# Mutating a minibinder against a GIY-YIG domain protein

The target is a GIY-YIG catalytic domain-containing protein from Micrococcales.

Target sequence: MSLLDDSSFRPAGEIDAIVPNEFGVYAIRLRRGAGFPEPFQSLLAARVTRLLYIGQAEKQTLPKRLLGNELRARGNGTFLRSIGAVLGYRPVFGAMAGRARVQNYRFAPADRAAIVAWMNVNLEVSWSVLSQPTVHETEVALIREHTPLLNLQDNPRALPELEALRLECRAIAAGVSGS

Starting minibinder: MKKKESSLNRKLFIKLVKEFLKKNGFDPKQIKLFAEIVKDFSNSGSSSDDRFFKIVIRALKKLIRRKRAEKQ

Here is the predicted structure of the unmutated complex.
């Protein structure tokens, strides 16, 4: 069925056994009645939908990308880094010091566990299986059309508030702030 | 023309960011690290100068607040 149909969304904590070992796209939305810290609560309230993020599993399958990297924090997911920062988490100071890929920072293990627990309670997830060659263009088209709150790349309505949080997190991970 | 002017504007901005960090108690290593992050952000983005400046200023304010809180 359609990726964004209400009937397609399932609680984030209840999907591990049913996510197929396939390529595709996924959508993440805030559950009805859940909330965010400001300013993101107000920014979301100004939107028609509860849609937070659209992502893709193009080079890795949905269990690896959607579950592993993002929802279970076993990898370095873009959505995970964004939602963690929105919730007030910051990476360990200097965790990426001297490393070439500072943008690939991780939150501390206890913080990752807290973020996962929050996501299981407060988020819903949908996915669509696609043939691998069509995944990228489908993701870009969906992001441009639906302008999800927390997508940065390819999003005409990307939030400078989020970009600044991501930049702050990179700086902390590099060792710029903190003592 | 536009590209040359934008590059110069961003170089000047980064210089001002460094001076502002120094005035707010960041050491030279921290200043260099942040300047490198800002340069990478500038090079990878397709953002207008105004959006680029807005984002960096917002991040800078957060880092300064964090640094001041650590000294309390």
């Amino acid at each position: 069925m359609s990726l964004l149909d209400d009937s397609s969304f399932r609680p984030a904590g209840e999907i591990d056994a049913i996510v197929p070992n396939e390529f595709g796209v996924y959508a993440i939305r805030l559950r009805r009645g859940a909330g965010f810290p400001e300013p993101f609560q107000s920014l979301l309230a100004a939107r028609v939908t509860r849609l937070l993020y659209i992502g893709q599993a193009e080079k890795q399958t949905l269990p690896k990308r959607l579950l592993g990297n993002e929802l279970r924090a076993r990898g370095n997911g873009t959505f995970l880094r964004s939602i963690g920062a929105v919730l007030g988490y910051r990476p360990v100071f200097g965790a990426m010091a001297g490393r070439a890929r500072v943008q690939n920072y991780r939150f501390a293990p206890a913080d990752r566990a807290a973020i996962v627990a929050w996501m299981n309670v407060n988020l819903e997830v949908s996915w669509s299986v696609l043939s691998q060659p069509t995944v990228h263009e489908t993701e870009v088209a969906l992001i441009r059309e639906h302008t999800p709150l927390l997508n940065l790349q390819d999003n005409p309505r990307a939030l400078p508030e989020l970009e600044a949080l991501r930049l702050e997190c990179r700086a902390i991970a590099a060792g710029v702030s903190g003592s | 023309m536009k590209k040359k002017e934008s590059s110069l504007n961003r170089k000047l901005f980064i210089k001002l960011v460094k001076e502002f960090l120094k005035k707010n108690g960041f050491d030279p290593k921290q200043i260099k690290l942040f300047a490198e992050i800002v340069k990478d952000f500038s090079n990878s983005g397709s953002s207008s100068d105004d959006r680029f400046f807005k984002i960096v200023i917002r991040a800078l304010k957060k880092l300064i607040r964090r640094k001041r809180a650590e000294k309390q």

All structures and binding outcomes here are predictions from modeled complexes, and none has been measured.

## Round 1: Q to H at position 30

If Q to H at position 30 is introduced, the predicted verdict for binding is severe impairment. Binder Q30, in helix 2, rests against target V176 and hydrogen bonds to its backbone. The variant cannot be placed reliably on the target, so its contacts are unknown. A rigid imidazole may be unable to reach the backbone as the flexible glutamine does. The starting design remains the parent sequence.

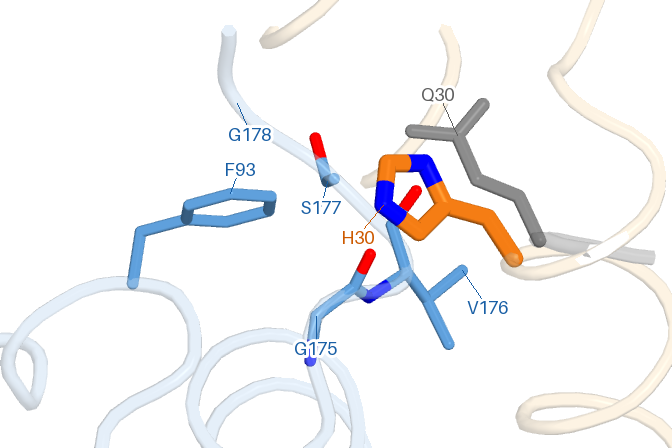
Q to H at position 30, overlaid on the parent's pose, with the old side chain gray, the new one orange and target residues, including G175, V176 and S177, blue. Here and below, any dashes link polar atoms that lie close in one sampled model; the text counts only contacts that most of the models share.

## Round 2: I to D at position 55

Predicted binding with I to D at position 55 worsens sharply. Binder I55, in helix 3, sits against target P160, E163 and A164, whereas the variant has no dependable binding geometry. Aspartate probably fails by both removing nonpolar surface and putting a negative charge beside target E163. The parent sequence keeps I55.

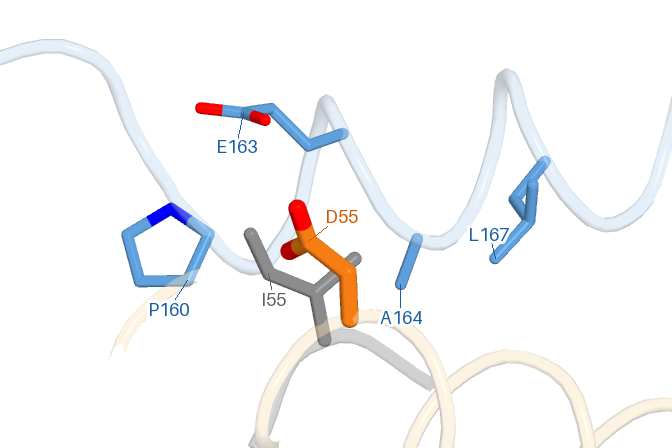
I to D at position 55, overlaid on the parent's pose, with target P160, E163, A164 and L167.

## Round 3: R to T at position 51

For the variant with R to T at position 51, the computed affinity declines steeply. Binder R51, in helix 3, forms a salt bridge with target E163, hydrogen bonds to the backbone of A158 and leans on P160. With threonine, the modeled complex becomes uncertain. A short, neutral side chain presumably replaces neither the reach nor the charge, so R51 stays.

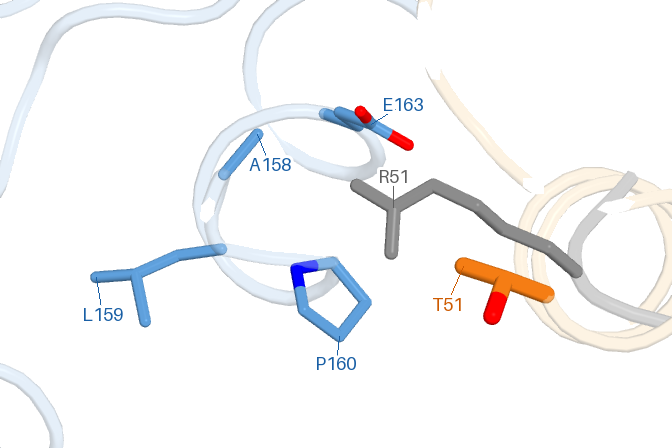
R to T at position 51, with target A158, L159, P160 and E163.

## Round 4: I to W at position 37

The variant with I to W at position 37 is predicted to bind the target far worse. Binder I37, in helix 2, nestles against target L167, R170 and A171. No trustworthy placement emerges with tryptophan. Both residues are hydrophobic, so I suspect a problem of fit, with the indole too bulky for the space between the helices. The mutation is dropped.

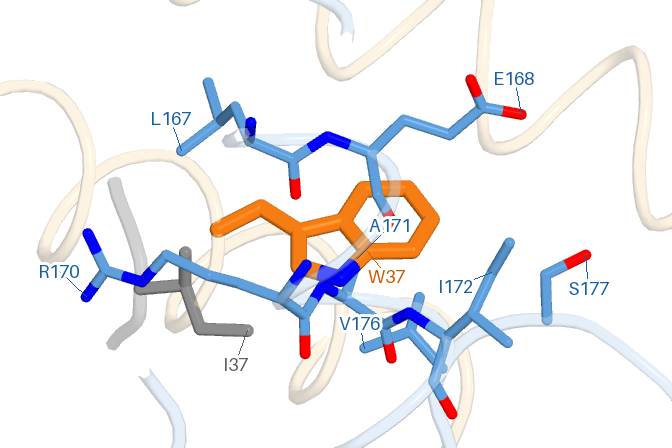
I to W at position 37, overlaid on the parent's pose, with target residues including L167, R170 and A171.

## Round 5: A to F at position 59

The way I read the prediction, A to F at position 59 is a large loss for binding. Binder A59, in helix 3, tucks its methyl group against target A164 and L167, while the variant's position on the target is unresolved. Alanine lets helices approach closely, and a phenyl ring would likely wedge them apart. A59 is retained.

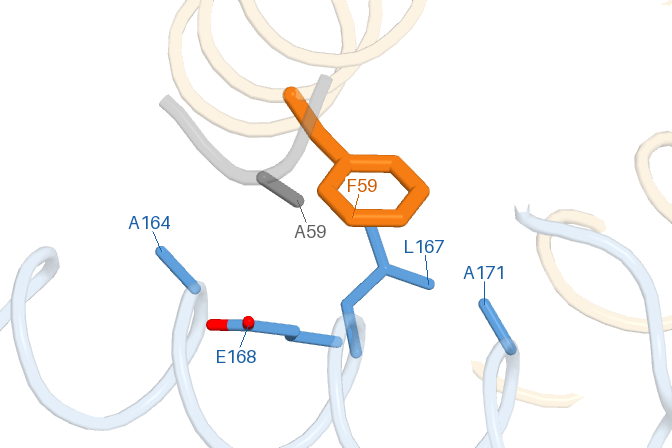
A to F at position 59, with target A164, L167, E168 and A171.

## Round 6: K to F at position 54

If K to F at position 54 is introduced, the predicted verdict is a large improvement. Binder K54, in helix 3, only grazes target P160, whereas phenylalanine settles against it. Aromatic rings often pair well with proline, which may help here, but this comparison cannot separate gaining the ring from losing the lysine. The F54 variant becomes the parent sequence.

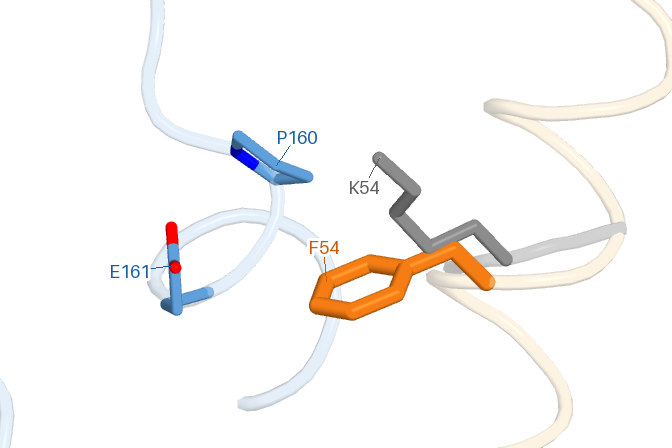
K to F at position 54, with target P160 and E161.

## Round 7: Q to E at position 30

Modeled binding with Q to E at position 30 worsens greatly. Like glutamine, binder E30 lies against target V176, but its hydrogen bond goes to the backbone of S177 instead of V176. Glutamate lacks the amide's hydrogen bond donor and adds a charge, which may be costly in this parent sequence. Still, so modest a shift in contacts does not explain the size of the loss. Q30 stays.

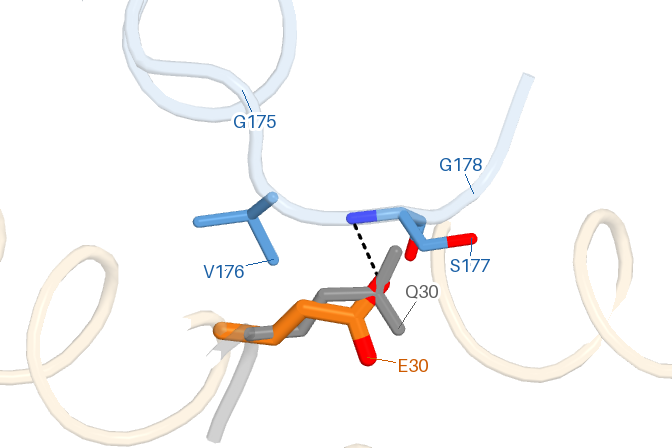
Q to E at position 30, with target G175, V176, S177 and G178.

## Round 8: L to F at position 33

For the variant with L to F at position 33, the expected affinity declines sharply. Binder L33, in helix 2, only skims target A174, G175 and V176, yet phenylalanine leaves the complex without a reliable arrangement. Those light contacts offer little explanation, though the ring might crowd the target's tail or disturb the binder's own helices. The parent sequence keeps L33.

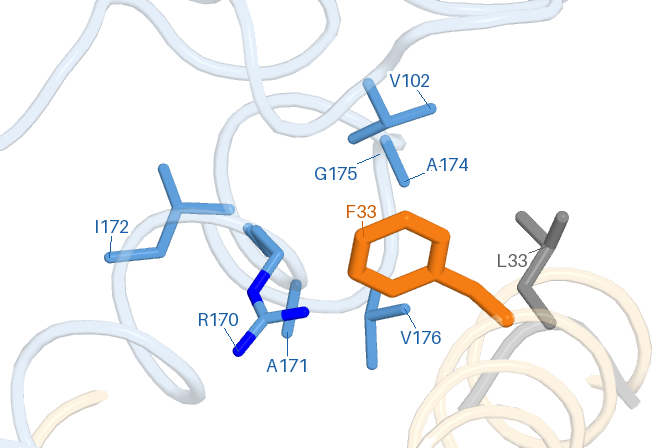
L to F at position 33, overlaid on the parent's pose, with target residues including A174, G175 and V176.

## Round 9: L to F at position 63

The variant with L to F at position 63 is computed to bind the target much worse. Binder L63, in helix 3, fits against target E168, A171 and S177 and makes a backbone hydrogen bond to S177. The variant's contacts cannot be assigned with confidence. Phenylalanine is still nonpolar, so its larger, flatter shape is the likely difficulty. The mutation is set aside.

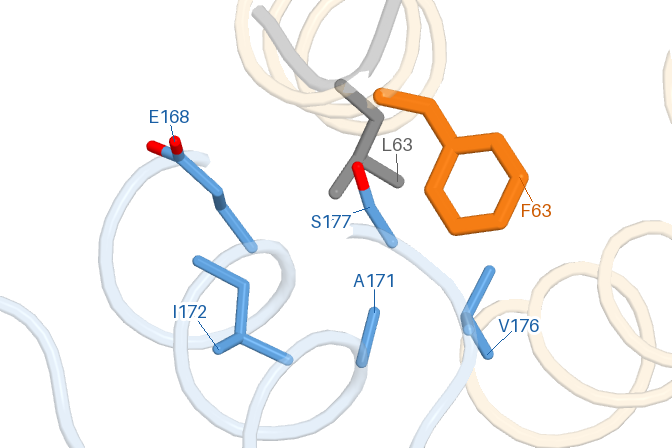
L to F at position 63, overlaid on the parent's pose, with target residues including E168, A171 and S177.

## Round 10: I to A at position 37

As I see it, I to A at position 37 is a major predicted loss for binding. In the parent sequence, I37 touches target L167 and A171, and with alanine no convincing complex emerges. A methyl group probably leaves this patch underfilled. Together with the tryptophan result, that suggests a need for a medium-sized hydrophobic side chain, and I37 stays.

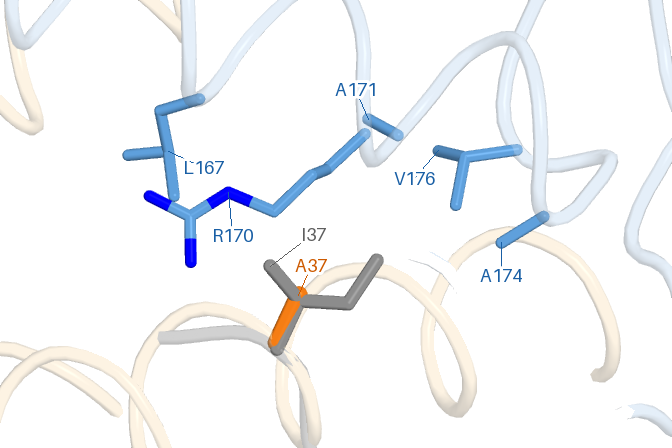
I to A at position 37, overlaid on the parent's pose, with target residues including L167, R170 and A171.

## Round 11: L to Q at position 63

If L to Q at position 63 is introduced, the computed verdict is impairment. Binder Q63 still touches target A171 and hydrogen bonds to S177, but gives up leucine's packing against E168 and S177. Binder A59 also loses contact with target A164, and binder K62 with target L165.

The setback is milder than with phenylalanine. My inference is that a flexible polar chain is easier to accommodate than a ring, although neither fills the site as leucine does. L63 is kept.

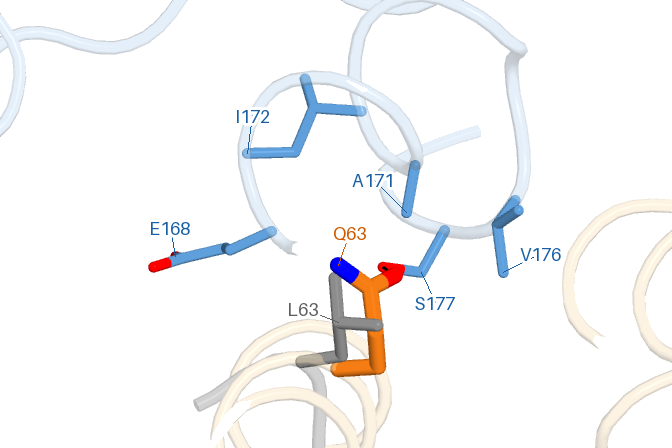
L to Q at position 63, with target residues including E168, A171 and S177.

## Round 12: F to Y at position 26

Predicted binding with F to Y at position 26 worsens drastically. Binder F26 reaches from a loop to rest on target V176, while the tyrosine variant cannot be positioned with any certainty. The only addition is a hydroxyl, which may lack room or be buried without a hydrogen bond partner. The parent sequence is unchanged.

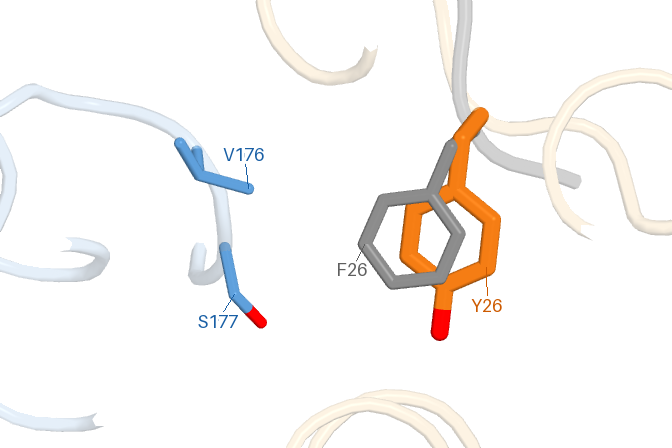
F to Y at position 26, overlaid on the parent's pose, with target V176 and S177.

## Round 13: K to A at position 62

For the variant with K to A at position 62, the predicted affinity improves. Binder K62, in helix 3, lies against target L165 and E168, but its positive charge is close to target R90. Alanine keeps only the E168 contact. Elsewhere, binder F54 gains contact with target E161, and binder A59 trades target A164 for E168.

Relief of charge repulsion, perhaps with a small resettling of the helix, plausibly outweighs the lost packing. A62 joins F54 in the parent sequence.

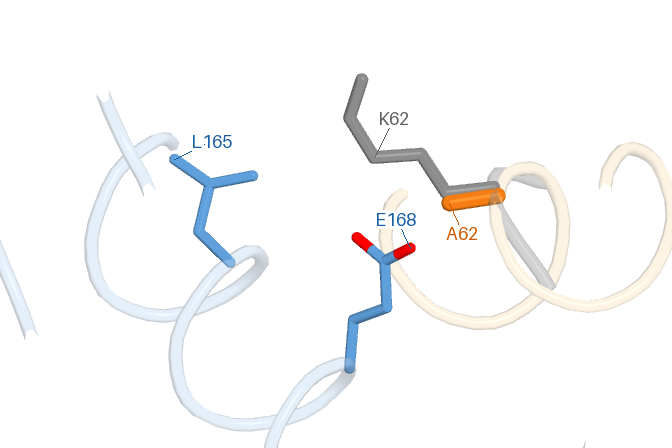
K to A at position 62, with target L165 and E168.

## Round 14: Q to E at position 30

The variant with Q to E at position 30, now made alongside A62, is predicted to bind the target about as well as the parent sequence. Binder Q30 hydrogen bonds to the backbone of target G175 and V176, while E30 bonds to that of S177 and still touches V176. Binder L33 gains contact with target V176, binder I37 with target R170, and binder K67 makes a backbone hydrogen bond to target S177. Binder A59 loses target E168.

The new contacts may offset the lost ones. The same mutation is heavily penalized in round 7, so its effect seems to depend on the rest of the binder. With no clear gain, Q30 stays.

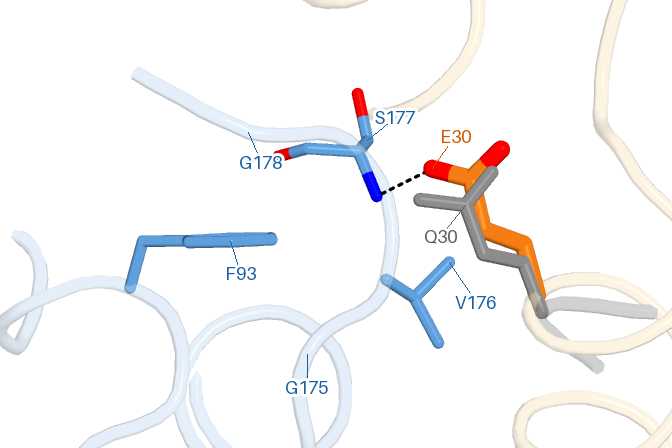
Q to E at position 30, with target residues including F93, G175, V176 and S177.

## Round 15: F to R at position 54

The way I see it, F to R at position 54 is a non-event for predicted binding. Binder F54 lies against target P160 and E161, whereas arginine makes no lasting contact with the target. Binder A59 also switches from target E168 back to A164.

This argues against ring packing as the whole explanation for round 6. Arginine might compensate through loose attraction to nearby target glutamates, or A62 might make the ring dispensable, but the contacts do not settle it. F54 is retained.

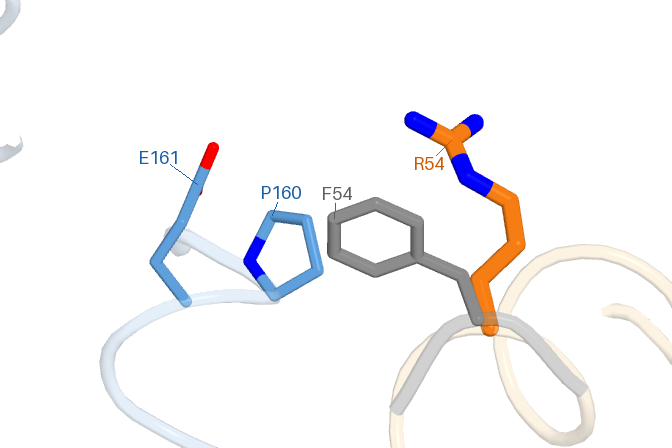
F to R at position 54, with target P160 and E161.

## The best design and what the target wants

The best design carries K to F at position 54 and K to A at position 62. It is predicted to bind far better than the starting design, and its interface is modeled with confidence.

Final sequence: MKKKESSLNRKLFIKLVKEFLKKNGFDPKQIKLFAEIVKDFSNSGSSSDDRFFFIVIRALKALIRRKRAEKQ

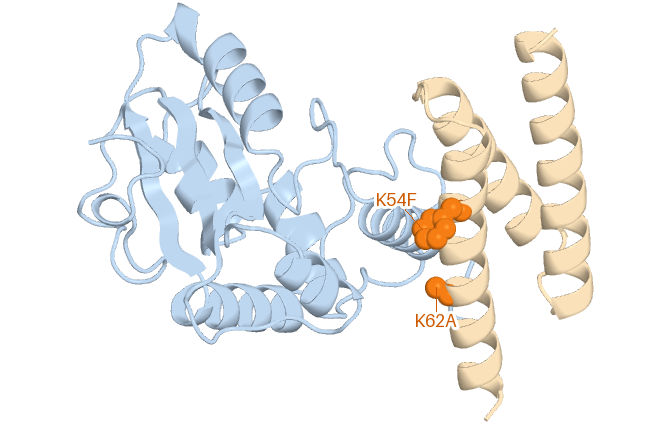
The whole final complex, with the target pale blue, the binder pale orange and the mutated side chains F54 and A62 as orange spheres.

The predictions favor a binder that fits closely along the target helix from P160 to A174 and holds the tail beyond it. The nonpolar center uses binder F34, I37, F41, I55, A59 and L63, though F34 and F41 are untested. Size appears to matter as much as hydrophobicity, with medium aliphatic side chains preferred at 37, 55 and 63 and a small one at 59.

At one end, the models favor a long, positive side chain at binder position 51 to pair with target E163. At the other, they favor binder F26 against target V176, with Q30 hydrogen bonding to the tail's backbone. Glutamate at 30 is tolerated only in the design that carries A62. Binder position 62 does better with alanine than with lysine near target R90. At binder position 54, phenylalanine beats lysine, and arginine does about as well as phenylalanine once A62 is present.

The predictions argue against aromatic bulk at binder positions 33, 37, 59 and 63, a hydroxyl on F26, histidine at 30, aspartate at 55, glutamine at 63, and shortening I37 or R51.